Editing a minibinder against a HigB family toxin

The starting design is a 94-residue minibinder that lays two helices across a type II toxin-antitoxin system HigB family toxin from Chitinophagaceae. All structures and binding outcomes here are computational estimates, and none has been measured.

Target sequence: MRLLARPIVNDFIRKHPPASVPLNDWFRKTEKADWRDFVHVKETFNSCDGIGNDRYVFNIGGNNYCVVAMINFRARFVYIRGVLTHAEYDSMRGKLDSL

Starting binder: DNKFNKEYLVEELIEVLIEYVKKLKMSYKVVVEKNKNGKIILRLEIKPSKKIKKIFEVFKDIVNLLRQEGFKVKAKIKDLNKKKKTKELEIIVQ

Predicted structure:
Amino acid sequence: MRLLARPIVNDFIRKHPPASVPLNDWFRKTEKADWRDFVHVKETFNSCDGIGNDRYVFNIGGNNYCVVAMINFRARFVYIRGVLTHAEYDSMRGKLDSL
Amino acid sequence: DNKFNKEYLVEELIEVLIEYVKKLKMSYKVVVEKNKNGKIILRLEIKPSKKIKKIFEVFKDIVNLLRQEGFKVKAKIKDLNKKKKTKELEIIVQ
């Protein structure tokens, strides 16, 4: 998949250095993947959930972080909308699909 | 937060379209123009193929996403050469 908006993740890592390893692992796996649909996404990331509006949530680093991304399966791109701590994710429940 | 600089999004989505055409191994010519006012013009010339509908779908997805992100987008598909059925996909972003 082609990753869009990668600087959002780099900015998050700068603010949360322990996130570096799990988020860089997420990058490598996502870039190597060729996801045709959500079933293929779950084969790579079993804990990934759809939240509507073409948005998906990835649980990263044992649920310490999450990535919110839009996925276009036809064009093979992943548009990163945000990276959240668990606390931020909990505070944004019901609003994640607007990212 | 939303500090991703959207000025690079146009260039990234143009690359998505070009890479998609390359993956289909279609004959194409591409011109990308960028003026001092930040206006971007893509012209993508494509020869006839049974795969051309797939390219039109990706083109529409990219145009729709750019509009959702608040860009002013003019987009059209035109015939460059009716004898050879050569198409041009054009995106103008303000």

Along the binder's first helix, F4 rests on target P7, L9 on target Y79, E12 and L13 on target L4, and L13 and V16 on target F77, while E19 forms a salt bridge with target R2. On the second helix, E57 and D61 pair with target R74, D61 hydrogen-bonds to target N72, and V58 lies against target R74 and A75. Further along, L65 covers target M70, F77 and Y79, and E69 hydrogen-bonds to target Y79 and pairs with target R81. Each mutant adds edits to the current lead, meaning the best binder so far.

The F4L+D61Q mutant is predicted to bind less tightly than the starting design. L4 in the binder loses the hold that phenylalanine had on target P7. Q61 keeps the hydrogen bond to target N72 but, being neutral, gives up the salt bridge to target R74. Either loss could be responsible.

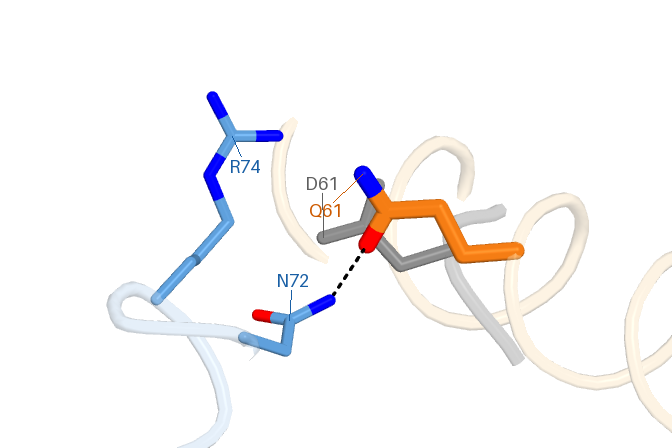
D61Q beside target N72 and R74, with the old side chain gray, the new one orange and target residues blue. Dashes in these pictures mark polar contacts in a single prediction; the text goes by what most predictions agree on, which may be fewer bonds.

With E12M+E19Y+Y20W+E69I, the binder appears in the model to bind far less tightly. All the new side chains find contacts, with M12 reaching target Y79 and W20 settling on target A75 and R76. But the salt bridges to target R2 and R81 disappear, as does the hydrogen bond to target Y79. Added packing seems a poor trade for those polar links.

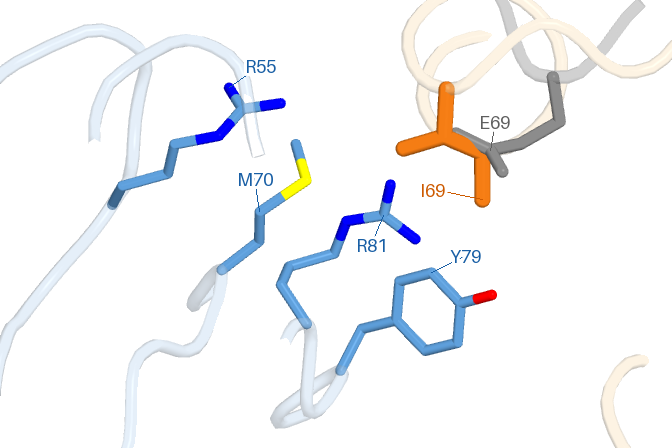
E69I with target M70, Y79 and R81.

Were the binder to take on E12W+L13W+E15Q+V16M, the expected result would be a large loss of binding. No reliable pose emerges, so the new contacts are unknown. E12, L13 and V16 normally fit against the target's L4 and F77 patch, and larger side chains may overcrowd it.

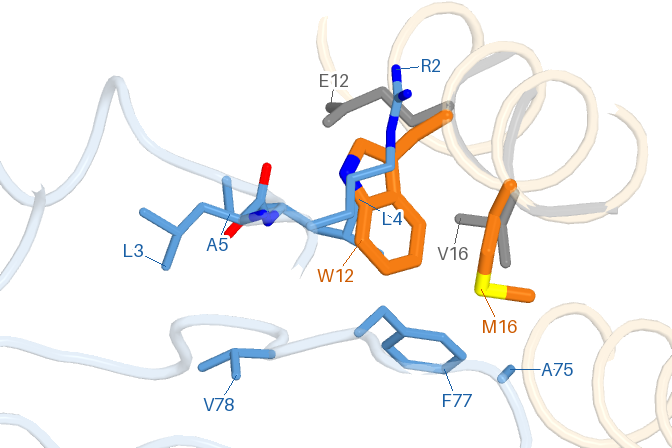
E12W and V16M laid onto the earlier pose, near target R2, L4 and F77.

E57A+E69F is a large predicted step back from the current lead. A57 still touches target R74, and F69 lies on target M70 and R81, but neither can form a salt bridge. The hydrogen bond to target Y79 goes too, and E19 loses its pairing with target R2. The target's arginines plausibly miss their acidic partners.

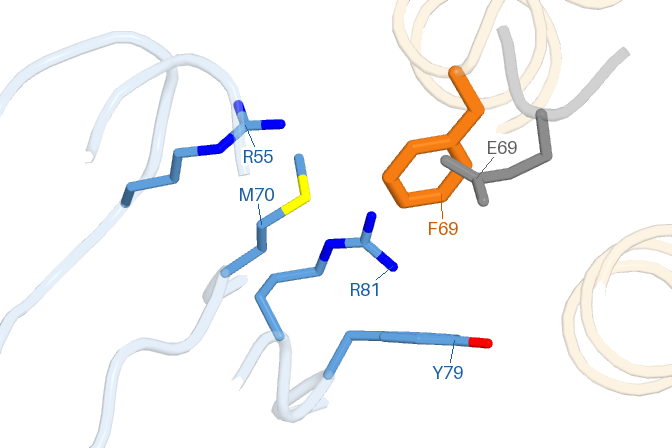
E69F among target M70, Y79 and R81.

Carrying E7L+V58A, the design is predicted to be a weaker binder than the current lead. Position 7 has no lasting contact with the target in either form, while A58 only grazes target R74 and A75, where valine packed. K23 also comes near the like-charged target R76. The contacts do not settle which edit is to blame.

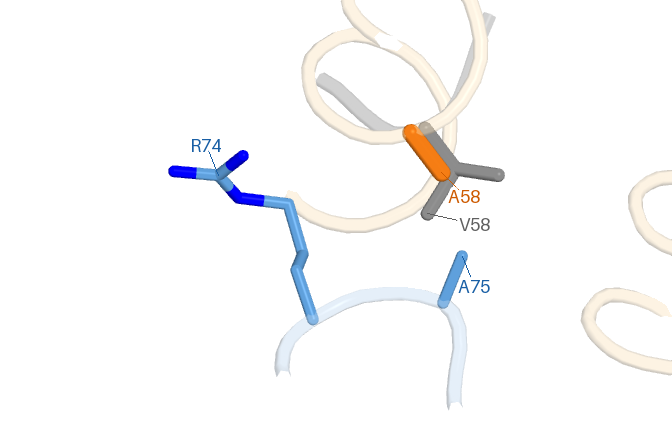
V58A next to target R74 and A75.

In this binder, F4Y+E69Y sharply reduces predicted binding. Y4 fails to keep the contact with target P7. Y69 lies against target Y79 and R81 and hydrogen-bonds to the arginine, but a neutral hydroxyl is probably a poor substitute for a charged carboxylate.

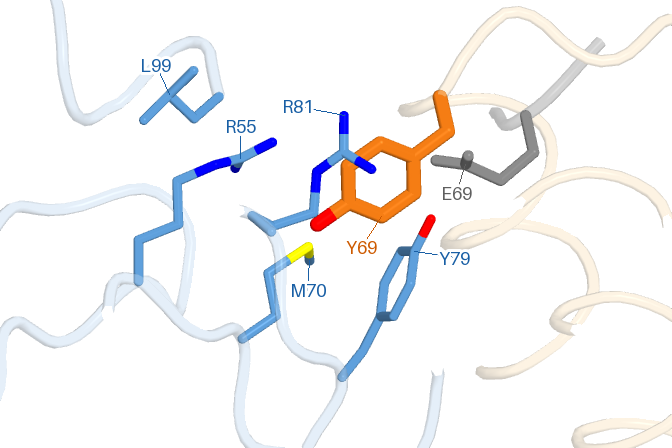
E69Y with target M70, Y79 and R81.

The V16E+V58I mutant is computed to bind much less tightly, and it cannot be placed on the target with confidence. V16 had rested on the ring of target F77, where burying a charge would be costly. That is a likely cause, although the extra bulk of I58 may contribute.

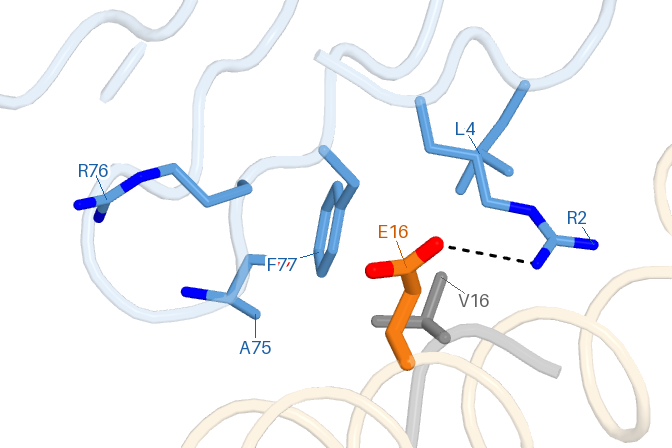
V16E near target R2, L4, A75 and F77.

With D1N+F4Y+Y20L+V58A, the binder appears in the model to bind more tightly, and this mutant becomes the current lead. Y4 spreads over target A5, P7 and I8, A58 sits on target A75, L20 only brushes the target, and N1 stays clear. V16 gains contact with target R2 and A75, and E19 now packs against target R2. Both F4Y and V58A appeared in earlier losing mutants, so the gain may depend on how the edits settle the helices together.

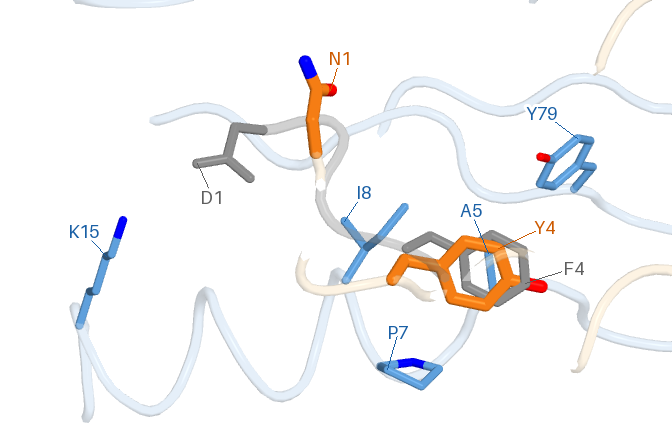
F4Y and D1N with target A5, P7 and I8.

Adding V31T+I41T would be expected to leave binding about the same. Both positions lie in the binder's strands and have no steady hold on the target before or after, which fits the outcome. The edits are not kept.

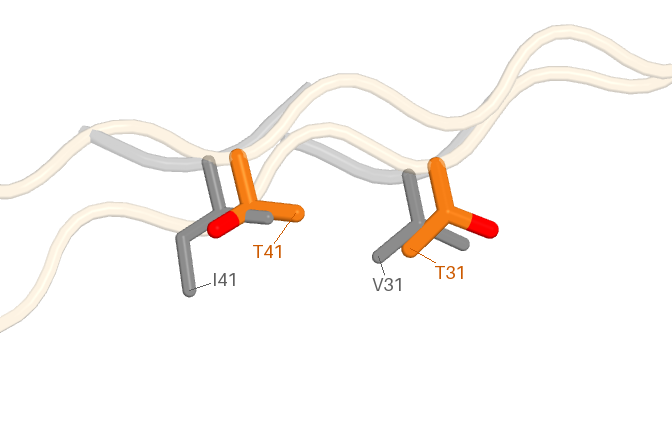
V31T and I41T, with no target residue close enough to draw.

E19S+K54Q+L65V+E69I is a steep predicted regression from the current lead. S19 lets go of target R2, and I69 touches target Y79 without glutamate's hydrogen bond or its salt bridge to target R81. The pose shifts, leaving the shorter V65 on target N72 and F77, off M70 and Y79. Position 54 stays out of contact, so the other edits are the likelier causes.

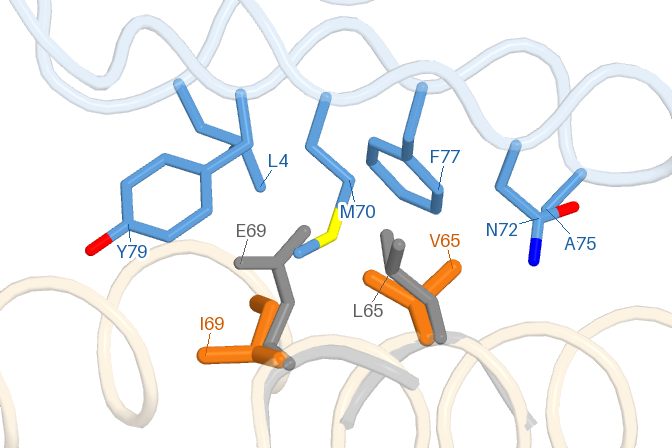
L65V and E69I near target M70, N72, F77 and Y79, with the old binder laid onto the new pose.

Carrying L13R+E19Q+K54E+I62L, the design is modelled as a far weaker binder, with no dependable pose. L13R puts a long, charged side chain where leucine met the nonpolar target L4 and F77, and E19Q removes the charge that paired with target R2. Both are plausible culprits, since K54 and I62 had little or no contact to lose.

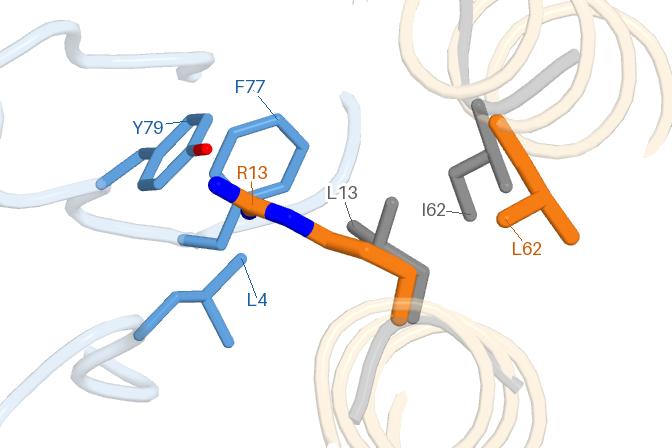
L13R and I62L laid onto the earlier pose, by target L4, F77 and Y79.

In this binder, E57K+E69R greatly reduces computed binding. K57 still lies on target R74 and R69 on target Y79, but both edits turn a negative charge positive. R69 now sits close to target R81, where glutamate formed a salt bridge, so repulsion probably replaces attraction.

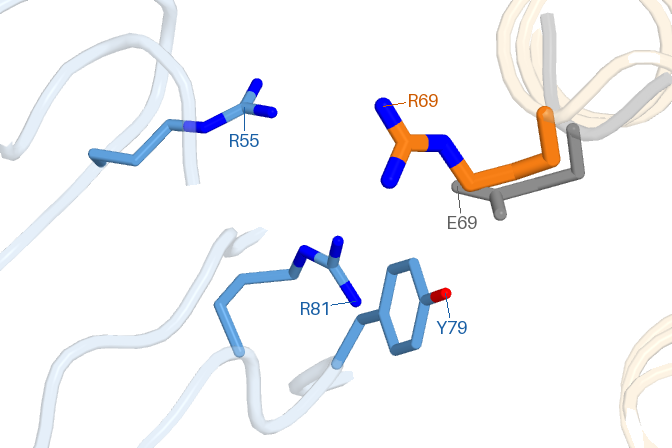
E69R beside target R55, Y79 and R81.

The K23A+A58P mutant is predicted to bind about as tightly as the current lead, which stays in place. Removing K23 gives up a salt bridge with target D34 but also ends a close approach to the positive target R76, and these effects may cancel. P58 touches target R74 as well as A75, with no evident net benefit.

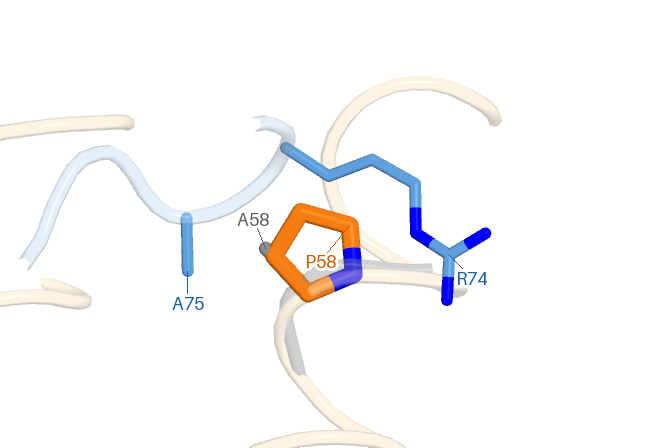
A58P against target R74 and A75.

With Y4V+E12L+L20Q+E69S, the binder appears in the model to bind much more weakly, and its placement is uncertain. Valine lacks the ring that covered target A5, P7 and I8, while serine has neither the reach nor the charge of E69 toward target Y79 and R81. These are reasonable suspects, though the other edits cannot be cleared.

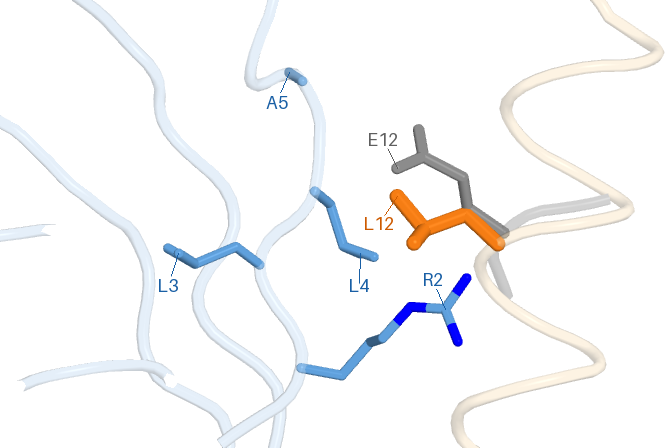
E12L laid onto the earlier pose, alongside target R2, L3, L4 and A5.

Were the binder to take on E57Q+L65W, predicted binding would fall steeply. The model finds no convincing way to dock it. Leucine at 65 had fitted over target M70, F77 and Y79, and tryptophan may be too large for that space. E57Q also removes a negative charge beside target R74.

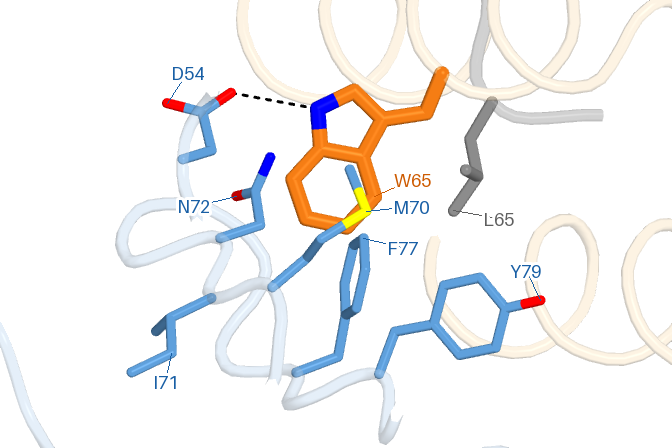
L65W among target M70, N72, F77 and Y79.

Y4F+L13V+L65S+E69K is a large computed setback, again without a trustworthy pose. Y4F removes only a hydroxyl, but L13V and L65S shrink side chains that lay on target F77, and E69K puts a positive charge where target R81 had an acidic partner. Lost packing and repulsion could both contribute.

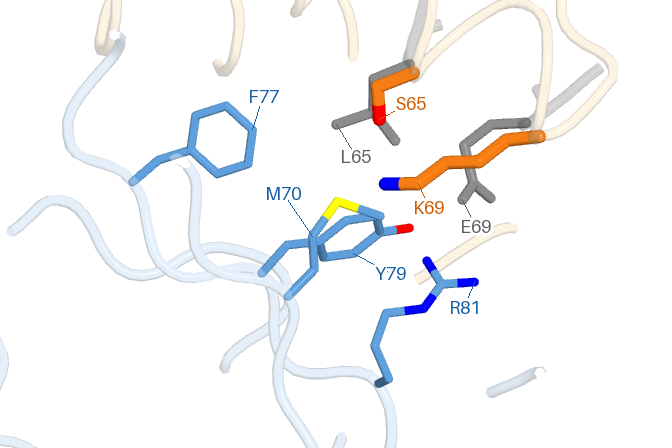
E69K and L65S laid onto the earlier pose, near target M70, F77, Y79 and R81.

Carrying K23Y+E57I, the design is predicted to be a stronger binder, and it becomes the current lead. Y23 replaces lysine's salt bridge to target D34 with a hydrogen bond, and lies against both that residue and target R76. It thus keeps lysine's partners while presumably easing the repulsion from the arginine. I57 maintains the packing on target R74, where the previous lead's E57 no longer made a salt bridge, and L20 gains contact with target R76. The edits come together, so neither can claim the gain alone.

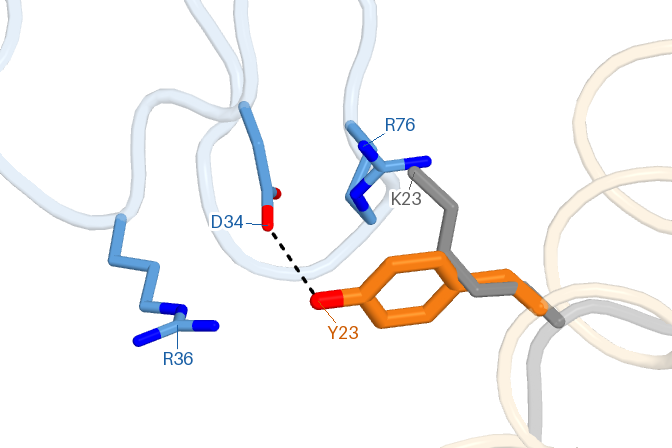
K23Y with target D34, R36 and R76.

In this binder, N5M+E69K strongly reduces predicted binding and leaves the pose unresolved. N5 had nestled against target A5 and I8, and methionine may fit there less well. The stronger suspicion falls on reversing the charge opposite target R81, a feature of earlier large losses.

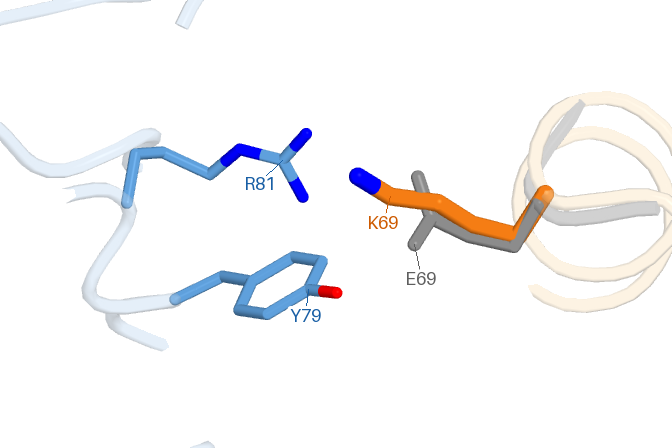
E69K laid onto the earlier pose, facing target Y79 and R81.

The E12D+L20F+L65A+E69P mutant is expected to bind far less tightly than the current lead, and it yields no reliable complex. Alanine would leave target M70, F77 and Y79 less covered, while proline removes the partner of target R81 and may distort the helix. The shorter D12 might also miss E12's hydrogen bond to the backbone of target A5, and F20 adds bulk by target R76.

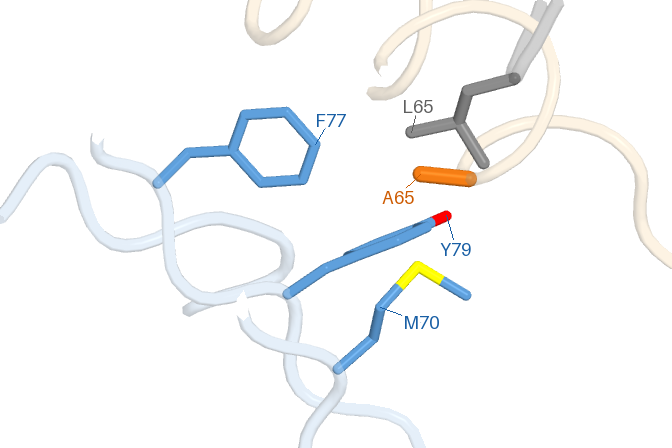
L65A over target M70, F77 and Y79.

The best design overall is therefore the lead carrying D1N+F4Y+Y20L+V58A and K23Y+E57I. It is predicted to bind far better than the start, and its interface is modelled with confidence.

Final binder: NNKYNKEYLVEELIEVLIELVKYLKMSYKVVVEKNKNGKIILRLEIKPSKKIKKIFIAFKDIVNLLRQEGFKVKAKIKDLNKKKKTKELEIIVQ

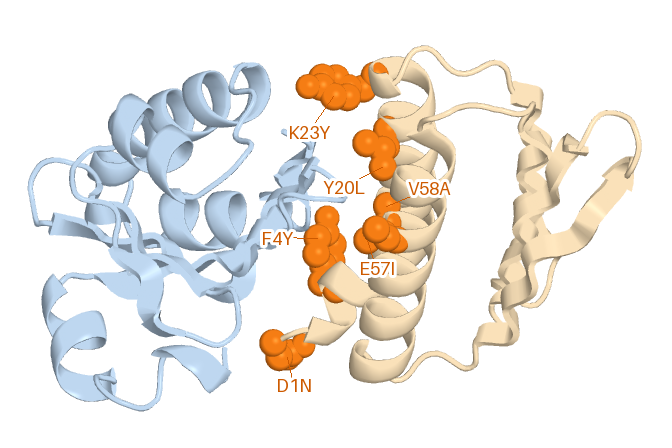
The final complex, with the target pale blue, the binder pale orange and side chains that differ from the start as orange spheres.

Against this target, the predictions favor a core of medium-sized nonpolar side chains. Binder L9, L13, V16 and L65 together cover the strand surface formed by target L4, M70, F77 and Y79. Every mutant that enlarges, shrinks or adds charge at positions 13, 16 or 65 fares much worse, though always in company with other edits.

Around that core, they favor acids facing the target's arginines: E19 for target R2, D61 for target R74 (with a hydrogen bond to target N72), and E69 for target R81. The evidence is most consistent at 69, where every replacement, whether nonpolar, aromatic, polar or positive, belongs to a mutant with a large predicted loss. E12 also stays, lying along target L4 and bonding to the backbone of target A5.

The edges allow more change. The favored combination has tyrosine at 4 against target P7, leucine at 20 and a neutral, hydrogen-bonding tyrosine at 23 by the target's D34 and R76 patch, isoleucine at 57 on target R74, and a compact residue at 58 on target A75. The predictions argue against crowding or hollowing out the core, placing positive charge opposite target R81, and trading the salt bridges to the target's arginines for extra packing.